The target is riboflavin kinase from the Parcubacteria group, possibly just one domain of it.

Target sequence: MKSTYTGIVQKGIKRGQALGFPTANISLDDHAVSGIYAARVALEGKEYSAAAFVDHERKVLEAHVLDFSGDLYGKEITIELLQKIRDNKKFENDNALRAAIADDVARIRAYFQNV

Starting antibody Fv, numbered sequentially along its heavy (H:) and light (L:) chains, whose prefixes set its residues apart from the target's: VH: EVQLVESGGGLVQPGGSLRLSCAASGYTYSKYHMHWVRQAPGKGLEWVGMIGMGDGITRFNPNFKDRFTISADTSKNTAYLQMNSLRAEDTAVYYCATELQLVNTIAYWGQGTLVTVSS VL: DIQMTQSPSSLSASVGDRVTITCKSSQSIYYHFFKMDLLAWYQQKPGKAPKLLIYWAFVLQSGVPSRFSGSGSGTDFTLTISSLQPEDFATYYCQQSLGYPRTFGQGTKVEIK

Predicted structure:
């Protein structure tokens, strides 16, 4: 399985993201990869822990980058998928979705050994 | 277990300077956000600023612009708060704190160090 | 800046009471990646550092008793203590983590009646 993806961070949505929370989207054209991952992001010679989500409908690999508060827009990043946490799943209601996301994050944090 | 130890607090005259230190332990990685939060006697919590230990980027509460600076020595897992031109209203307990990784919520706090600015 | 406003500023309650504290943000603190509101609740006792109770509006931090719960979305959030215990007399703060500067509510002091 290809585990690394390099791309230019796409122009982000202004809402929420303009307040200093570092989310990045890069183009993804690899239908063999799916789900939610513990990941690593390389940017300007530095590496960051991340959570990554594959969005096949939008054809993007989206990452939430830890411990980075700069601007990611227009920069080249490399996202390395380290461990698959979960497959994509449809949820019956918002409570089920929120519970699953909280569990995903707990598992990603355990992967990085920051429990 | 993440542990944070502040030091450098004490009594200082108005107009003086003081450098606080925050040493972190229990991390196996060098990239995280270190926050400074203060609390004046009998008052609420006030966020002072932060530094990204991995990227060196700082963010400040505008109320402290130009008087305080934040720096880090990542080889020692230590952040510093340099406070200049101190005023009586800067009297407070100063906490350092770090986040739950990935969640970006402040979770781990030091015990705080008291800074008293008194003429 | 995102302002956080708590209500009430203080309250008196008895052991066993249900206590509700509210927090309102001046704008949405919703984060699309995790689909969560980035609101935290802290408990602080005199002379001690704050203790994280709840993050993302509703997720209980490890080791926090289940009588604590969080709810709300968008700009309106609530901390509930279902049956107040003697150790719960403290000051409670909300805090938003979406933007910089990070901002806290002014605090709610819960006192014994």
């Amino acid at each position: 399985m290809k585990s690394t993806y390099t791309g230019i961070v796409q122009k982000g949505i202004k809402r929420g993201q303009a307040l200093g929370f570092p989310t990045a989207n890069i183009s993804l054209d690899d239908h063999a990869v799916s789900g939610i991952y513990a990941a690593r992001v390389a940017l300007e010679g530095k590496e960051y822990s991340a959570a990554a989500f594959v969005d096949h409908e939008r054809k993007v690999l989206e990452a939430h980058v830890l411990d980075f508060s700069g601007d990611l827009y227009g920069k080249e990043i490399t996202i390395e998928l380290l461990q698959k946490i979960r497959d994509n799943k449809k949820f019956e209601n918002d409570n089920a979705l929120r519970a699953a996301i909280a569990d995903d994050v707990a598992r990603i944090r355990a992967y990085f050994q920051n429990v | 277990e993440v542990q944070l130890v502040e030091s450098g607090g004490g009594l200082v005259q108005p107009g003086g300077s003081l450098r606080l230190s925050c040493a972190a332990s229990g991390y196996t990685y060098s990239k995280y956000h270190m926050h400074w939060v203060r609390q004046a006697p009998g008052k609420g919590l006030e966020w002072v600023g932060m530094i990204g230990m991995g990227d060196g980027i700082t963010r400040f509460n505008p109320n402290f612009k130009d008087r305080f600076t934040i720096s880090a020595d990542t080889s020692k897992n230590t952040a510093y708060l340099q406070m200049n031109s101190l005023r009586a209203e800067d009297t407070a307990v100063y906490y350092c704190a770090t986040e739950l990784q990935l969640v970006n919520t402040i979770a781990y706090w030091g015990q705080g160090t008291l800074v008293t600015v008194s003429s | 800046d995102i302002q956080m406003t708590q209500s009430p500023s203080s309250l008196s309650a008895s052991v066993g009471d249900r206590v509700t504290i509210t927090c309102k943000s001046s704008q949405s603190i919703y984060y699309h990646f995790f689909k969560m509101d980035l609101l935290a609740w802290y408990q602080q006792k005199p002379g001690k550092a704050p203790k994280l109770l709840i993050y993302w509006a509703f997720v209980l931090q490890s080791g926090v008793p289940s009588r604590f719960s969080g709810s709300g979305s968008g700009t309106d959030f609530t901390l509930t203590i279902s049956s107040l215990q003697p150790e719960d007399f403290a000051t409670y703060y909300c805090q938003q983590s979406l933007g910089y500067p990070r901002t806290f509510g002014q605090g709610t002091k819960v006192e014994i009646k």

Every structure and binding effect here is inferred by computation, not observed in an experiment.

True or false: H:N104M, in CDR-H3, changes predicted binding very little. True. The asparagine lies against F21 and hydrogen-bonds to H64, whereas methionine rests on P22 and H64. Nonpolar contact apparently makes up for the lost bond. The starting design remains our template, the best so far, on which each step builds.

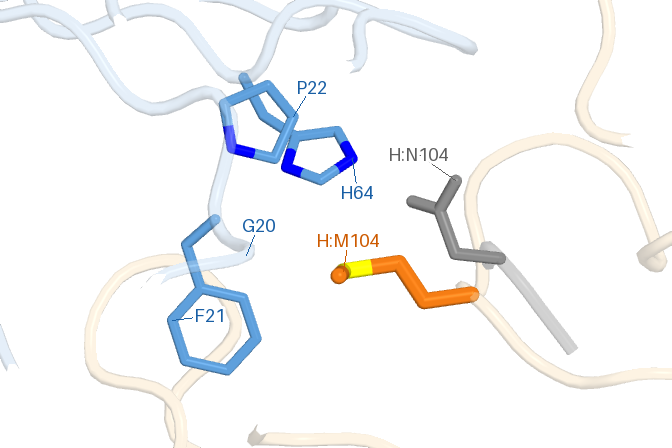
H:N104M near G20, F21, P22 and H64, with the old side chain gray, the new one orange and target residues blue. Each close-up shows one of several predicted models, with close polar atoms joined by dashes; the discussion ignores those that don't recur across predictions.

Suppose we pass over H:H33L combined with H:N104M. Would we miss a better binder? Yes, it is predicted to bind better. In CDR-H1, leucine sits against D67 as histidine did, while the methionine behaves as before. Nearby, H:M50 reaches S69, and H:D55 meets K46 and hydrogen-bonds to Y48, although L:L38 leaves F21. Since H:N104M alone was neutral, the leucine probably makes the difference, perhaps by letting CDR-H2 settle closer. Both mutations enter the template.

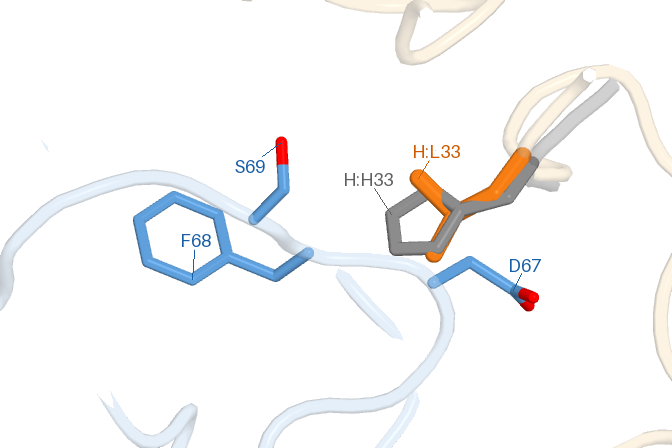
H:H33L with target residues D67, F68 and S69.

Would L:F34L, in CDR-L1, tighten or loosen the grip? Tighten it, the prediction says. Phenylalanine presses on H64, I101 and V105, while leucine only grazes the latter two. But H:Q101 gains a hydrogen bond to D67, and H:L102 trades R109 for A51. The smaller side chain may give CDR-H3 room to seat itself. We carry it forward.

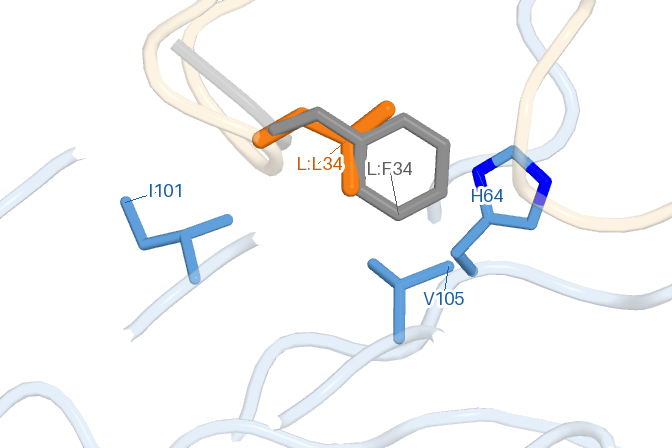
L:F34L beside H64, I101 and V105.

Is H:G52V with H:V103S beneficial, detrimental or neutral? Strongly detrimental in the model, which finds no reliable binding arrangement. In the template, the CDR-H2 glycine just brushes S69, and the CDR-H3 valine brushes V105 and R109. Replacing glycine could crowd one loop, and serine could deprive the other of nonpolar support, but we cannot separate the two.

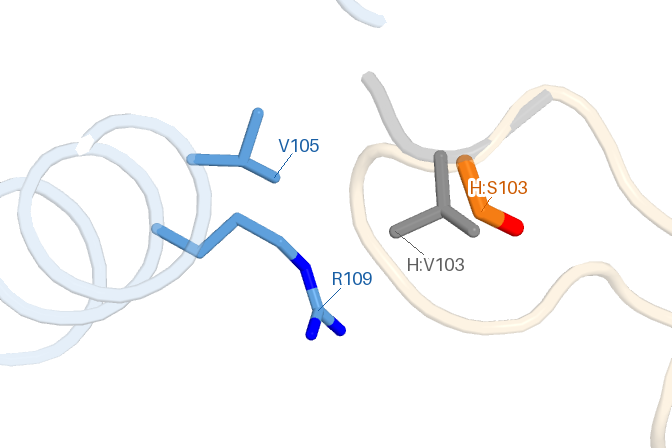
H:V103S near V105 and R109, with the variant laid onto the earlier design's pose.

What's the verdict on H:K31R with L:L98V? Favourable: predicted binding improves. The template's CDR-H1 lysine hardly reaches D67, whereas arginine hydrogen-bonds to the E47 backbone and lies against Y48, a good use of its broad, flat tip. In CDR-L3, valine keeps leucine's contact with F21 and adds L19. H:Q101 loses some packing against D67. Either mutation could account for the gain, and both join the template.

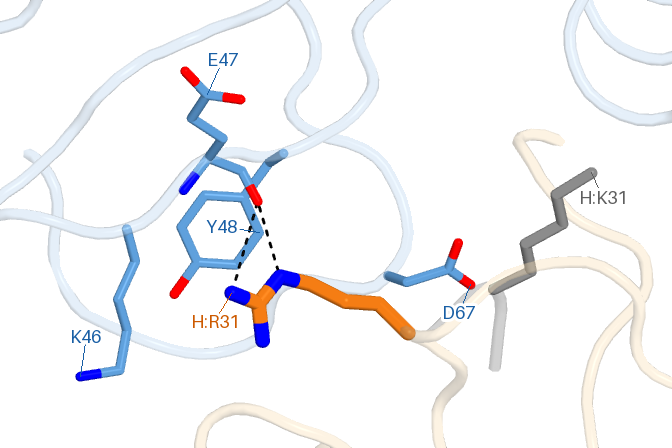
H:K31R among K46, E47, Y48 and D67, with the old binder laid onto the new pose.

True or false: H:G54N with H:L102F makes little difference to computed binding. True. In CDR-H2, asparagine bonds to the E47 backbone, where glycine only skimmed K46. In CDR-H3, phenylalanine keeps leucine's neighbours, A51, H64, L66, V105 and I108, and adds R109. However, H:R31 loses Y48, H:D55 loses K46 and H:I57 loses F68. Gains and losses seem to cancel, and the template stands.

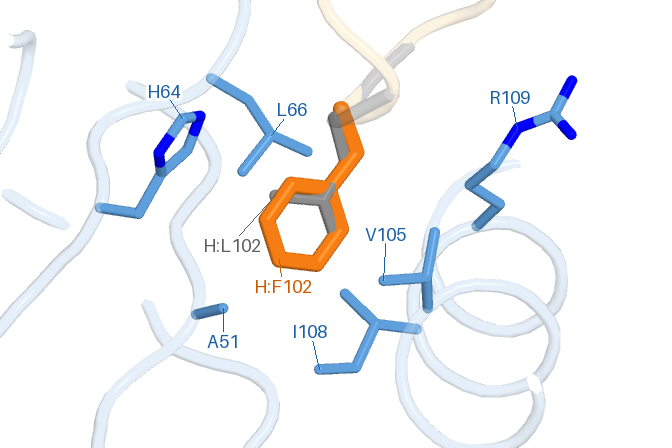
H:L102F among A51, H64, L66, V105, I108 and R109.

If we leave H:V103F off the panel, do we lose a better binder? No, predicted binding falls sharply. The ring leans on R109, which valine scarcely touched. H:R31 abandons E47 and Y48 for a salt bridge with D67, and H:L33 loses D67, though L:H32 gains a hydrogen bond to R58. Extra bulk beside the target's helix may unsettle CDR-H1.

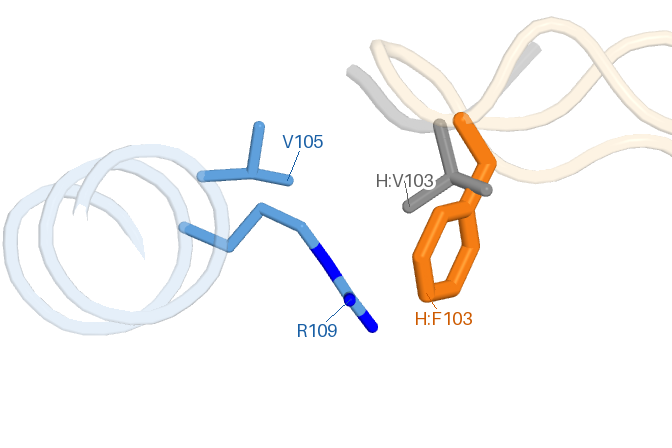
H:V103F beside V105 and R109.

Would H:R59Q with L:Y31R strengthen or weaken the hold? Weaken it greatly, by prediction, leaving no dependable pose. The CDR-H2 arginine had bonded to the S69 backbone. The CDR-L1 tyrosine had covered F21, T23 and H64 and hydrogen-bonded to H64. Glutamine has less reach than arginine, and a flexible charged chain is a poor copy of a ring, so either change may be responsible.

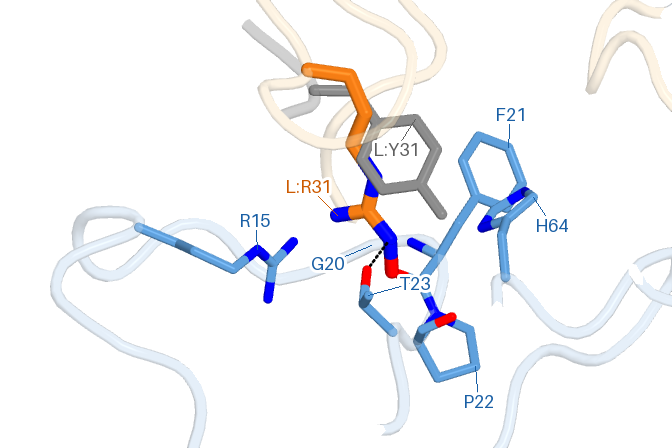
L:Y31R with R15, G20, F21, P22, T23 and H64.

Choose one label for H:I57T with L:V98Y: beneficial, detrimental or neutral. Detrimental, as modelled. In CDR-H2, isoleucine rests on F68 and G70, but the smaller, polar threonine only skims S69 and G70. Tyrosine keeps F21 and bonds to the G16 backbone, yet gives up valine's contact with L19. The new bond seems not to repay the nonpolar contacts lost at the two sites.

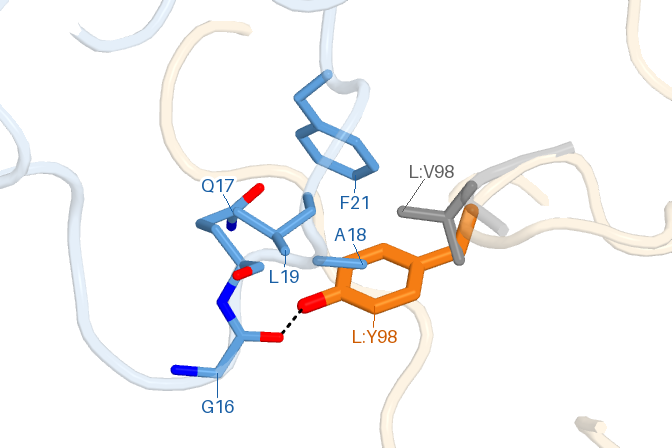
L:V98Y along G16, Q17, A18, L19 and F21.

How should we judge H:V103Y? Unfavourable, with weaker predicted binding. Tyrosine makes fuller contact with V105 and R109 than valine does, and H:I57 gains a backbone hydrogen bond to S69, but L:V98 loses L19. Both rings tried here disturb distant contacts, suggesting that bulk shifts the fit. The contacts do not settle why tyrosine costs less than phenylalanine.

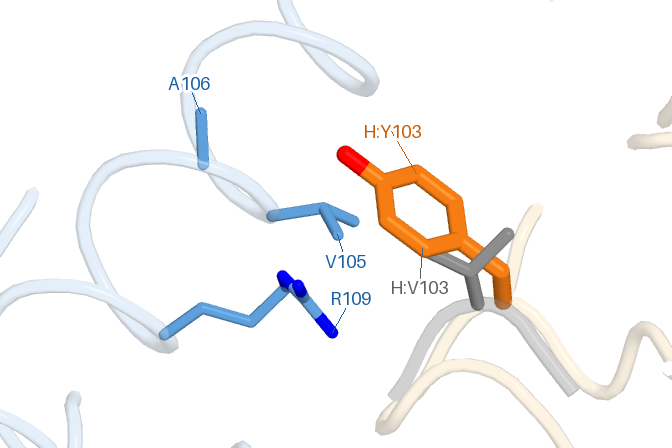
H:V103Y beside V105, A106 and R109.

True or false: H:D55S with L:F33H leaves binding much as it is. False; predicted binding deteriorates badly, and the model cannot place the antibody with confidence. The CDR-H2 aspartate had touched K46 and hydrogen-bonded to Y48, and serine is shorter and uncharged. The CDR-L1 phenylalanine had spread across T23, A51, E62, A63 and H64, a surface that may suit polar histidine less well. We cannot tell which loss matters more.

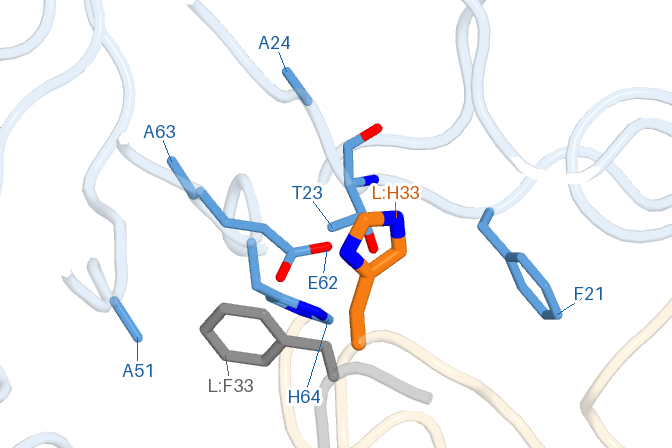
L:F33H with F21, T23, A24, A51, E62, A63 and H64, the variant laid onto the earlier design's pose.

Would skipping H:R31L with L:L34A cost us a better binder? No, the pair is expected to bind far more weakly. At H:31, leucine keeps Y48 but cannot supply arginine's hydrogen bond to E47. At L:34, alanine loses the faint touch on V105 and only grazes I101. H:L33 leaves F68 and H:D55 loses packing on Y48, although H:G54 gains a backbone bond to K46. The missing E47 bond and an underfilled space at L:34 are both plausible causes.

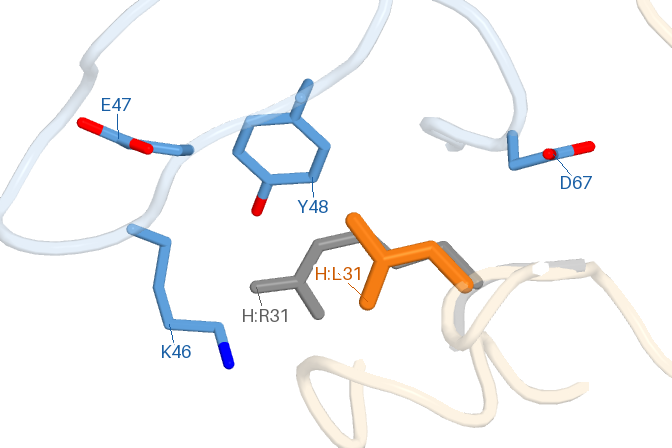
H:R31L among K46, E47, Y48 and D67.

Does L:L34F with L:V98W tighten or loosen the modelled grip? It loosens it. The restored phenylalanine regains H64, I101 and V105, while H:L102 swaps A51 back for R109 and L:W56 loses A102. Tryptophan reaches Q17, A18 and F21 but, like tyrosine, misses L19. The reversal undoes an earlier gain, so we cannot pin this decline on tryptophan.

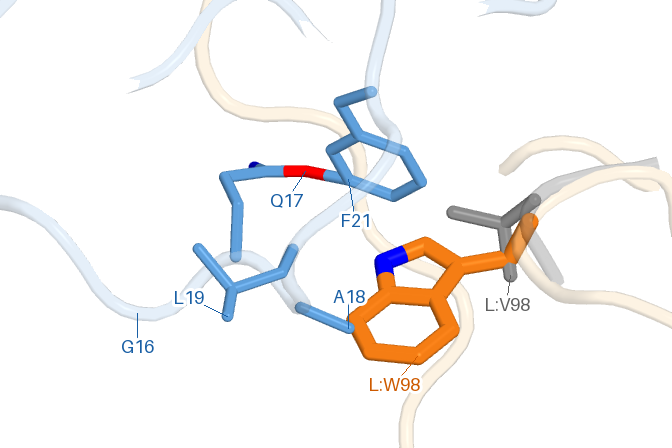
L:V98W along G16, Q17, A18, L19 and F21.

Which label fits H:Y32D with L:Y100L: beneficial, detrimental or neutral? Detrimental, the computation suggests. The CDR-H1 tyrosine only brushed D67, and the CDR-L3 tyrosine brushed L19, G20 and S69. Now aspartate forms a salt bridge with R109, leucine meets A18, and the antibody shifts. L:H32 picks up I13 and R58, but H:R31 loses E47 and Y48, and H:L33 loses D67. The new salt bridge apparently comes with a poorer overall fit.

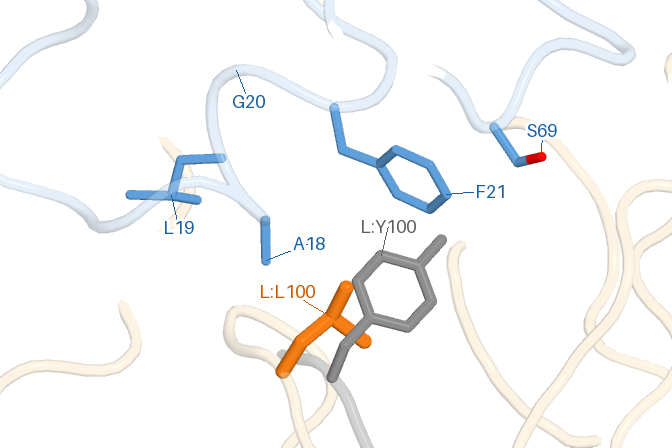
L:Y100L near A18, L19, G20, F21 and S69.

What's the verdict on H:R59K with L:F58Y? Neutral: predicted binding is about the same. Lysine preserves arginine's bond to the S69 backbone, and in CDR-L2 tyrosine lies against R98 as phenylalanine did. Both swaps conserve the local chemistry. H:L33 loses F68, H:M50 loses S69 and L:V98 loses L19, with little apparent net effect. The template stays.

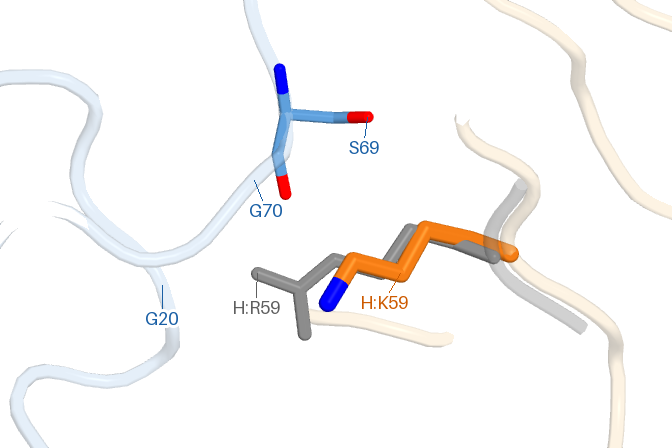
H:R59K near G20, S69 and G70.

The best design overall carries H:K31R, H:H33L, H:N104M, L:F34L and L:L98V. It has a confidently modelled interface and is predicted to bind far better than the starting antibody.

Final sequences: VH: EVQLVESGGGLVQPGGSLRLSCAASGYTYSRYLMHWVRQAPGKGLEWVGMIGMGDGITRFNPNFKDRFTISADTSKNTAYLQMNSLRAEDTAVYYCATELQLVMTIAYWGQGTLVTVSS VL: DIQMTQSPSSLSASVGDRVTITCKSSQSIYYHFLKMDLLAWYQQKPGKAPKLLIYWAFVLQSGVPSRFSGSGSGTDFTLTISSLQPEDFATYYCQQSVGYPRTFGQGTKVEIK

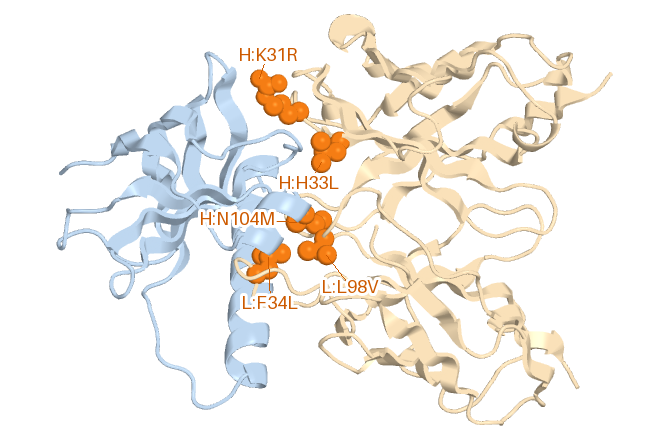
The whole final complex, with the target pale blue, the binder pale orange and side chains that differ from the start as orange spheres.

So what does this target want? The predictions favour nonpolar cover around H64 and the neighbouring helix. H:L102 lies among A51, H64, L66, V105 and I108, where phenylalanine also seems tolerated. The rings of L:Y31 and L:F33 span T23 and H64, while L:M36, L:W56 and L:F58 line the helix from R98 to V105. Methionine at H:104 and compact valine at L:98 suit the stretch from L19 to P22.

Along the heavy chain's edge, the predictions favour hydrogen bonds: arginine at H:31 to the E47 backbone, aspartate at H:55 to Y48, H:Q101 to D67, and arginine or lysine at H:59 to the S69 backbone. Leucine at H:33 and isoleucine at H:57 supply nonpolar contact around F68. Many of these preferences rest on contacts or paired mutations, so they remain tentative.

The clearest predicted warnings are against aromatic rings at H:103 and L:34, where valine and leucine do better while hardly touching the target. Large rings at L:98, alanine at L:34, and replacements for H:G52, H:Y32, L:Y31, L:F33 or L:Y100 are also suspect, though each was tried only alongside another mutation. In these models, an added contact tends to help only when the rest of the interface stays well seated.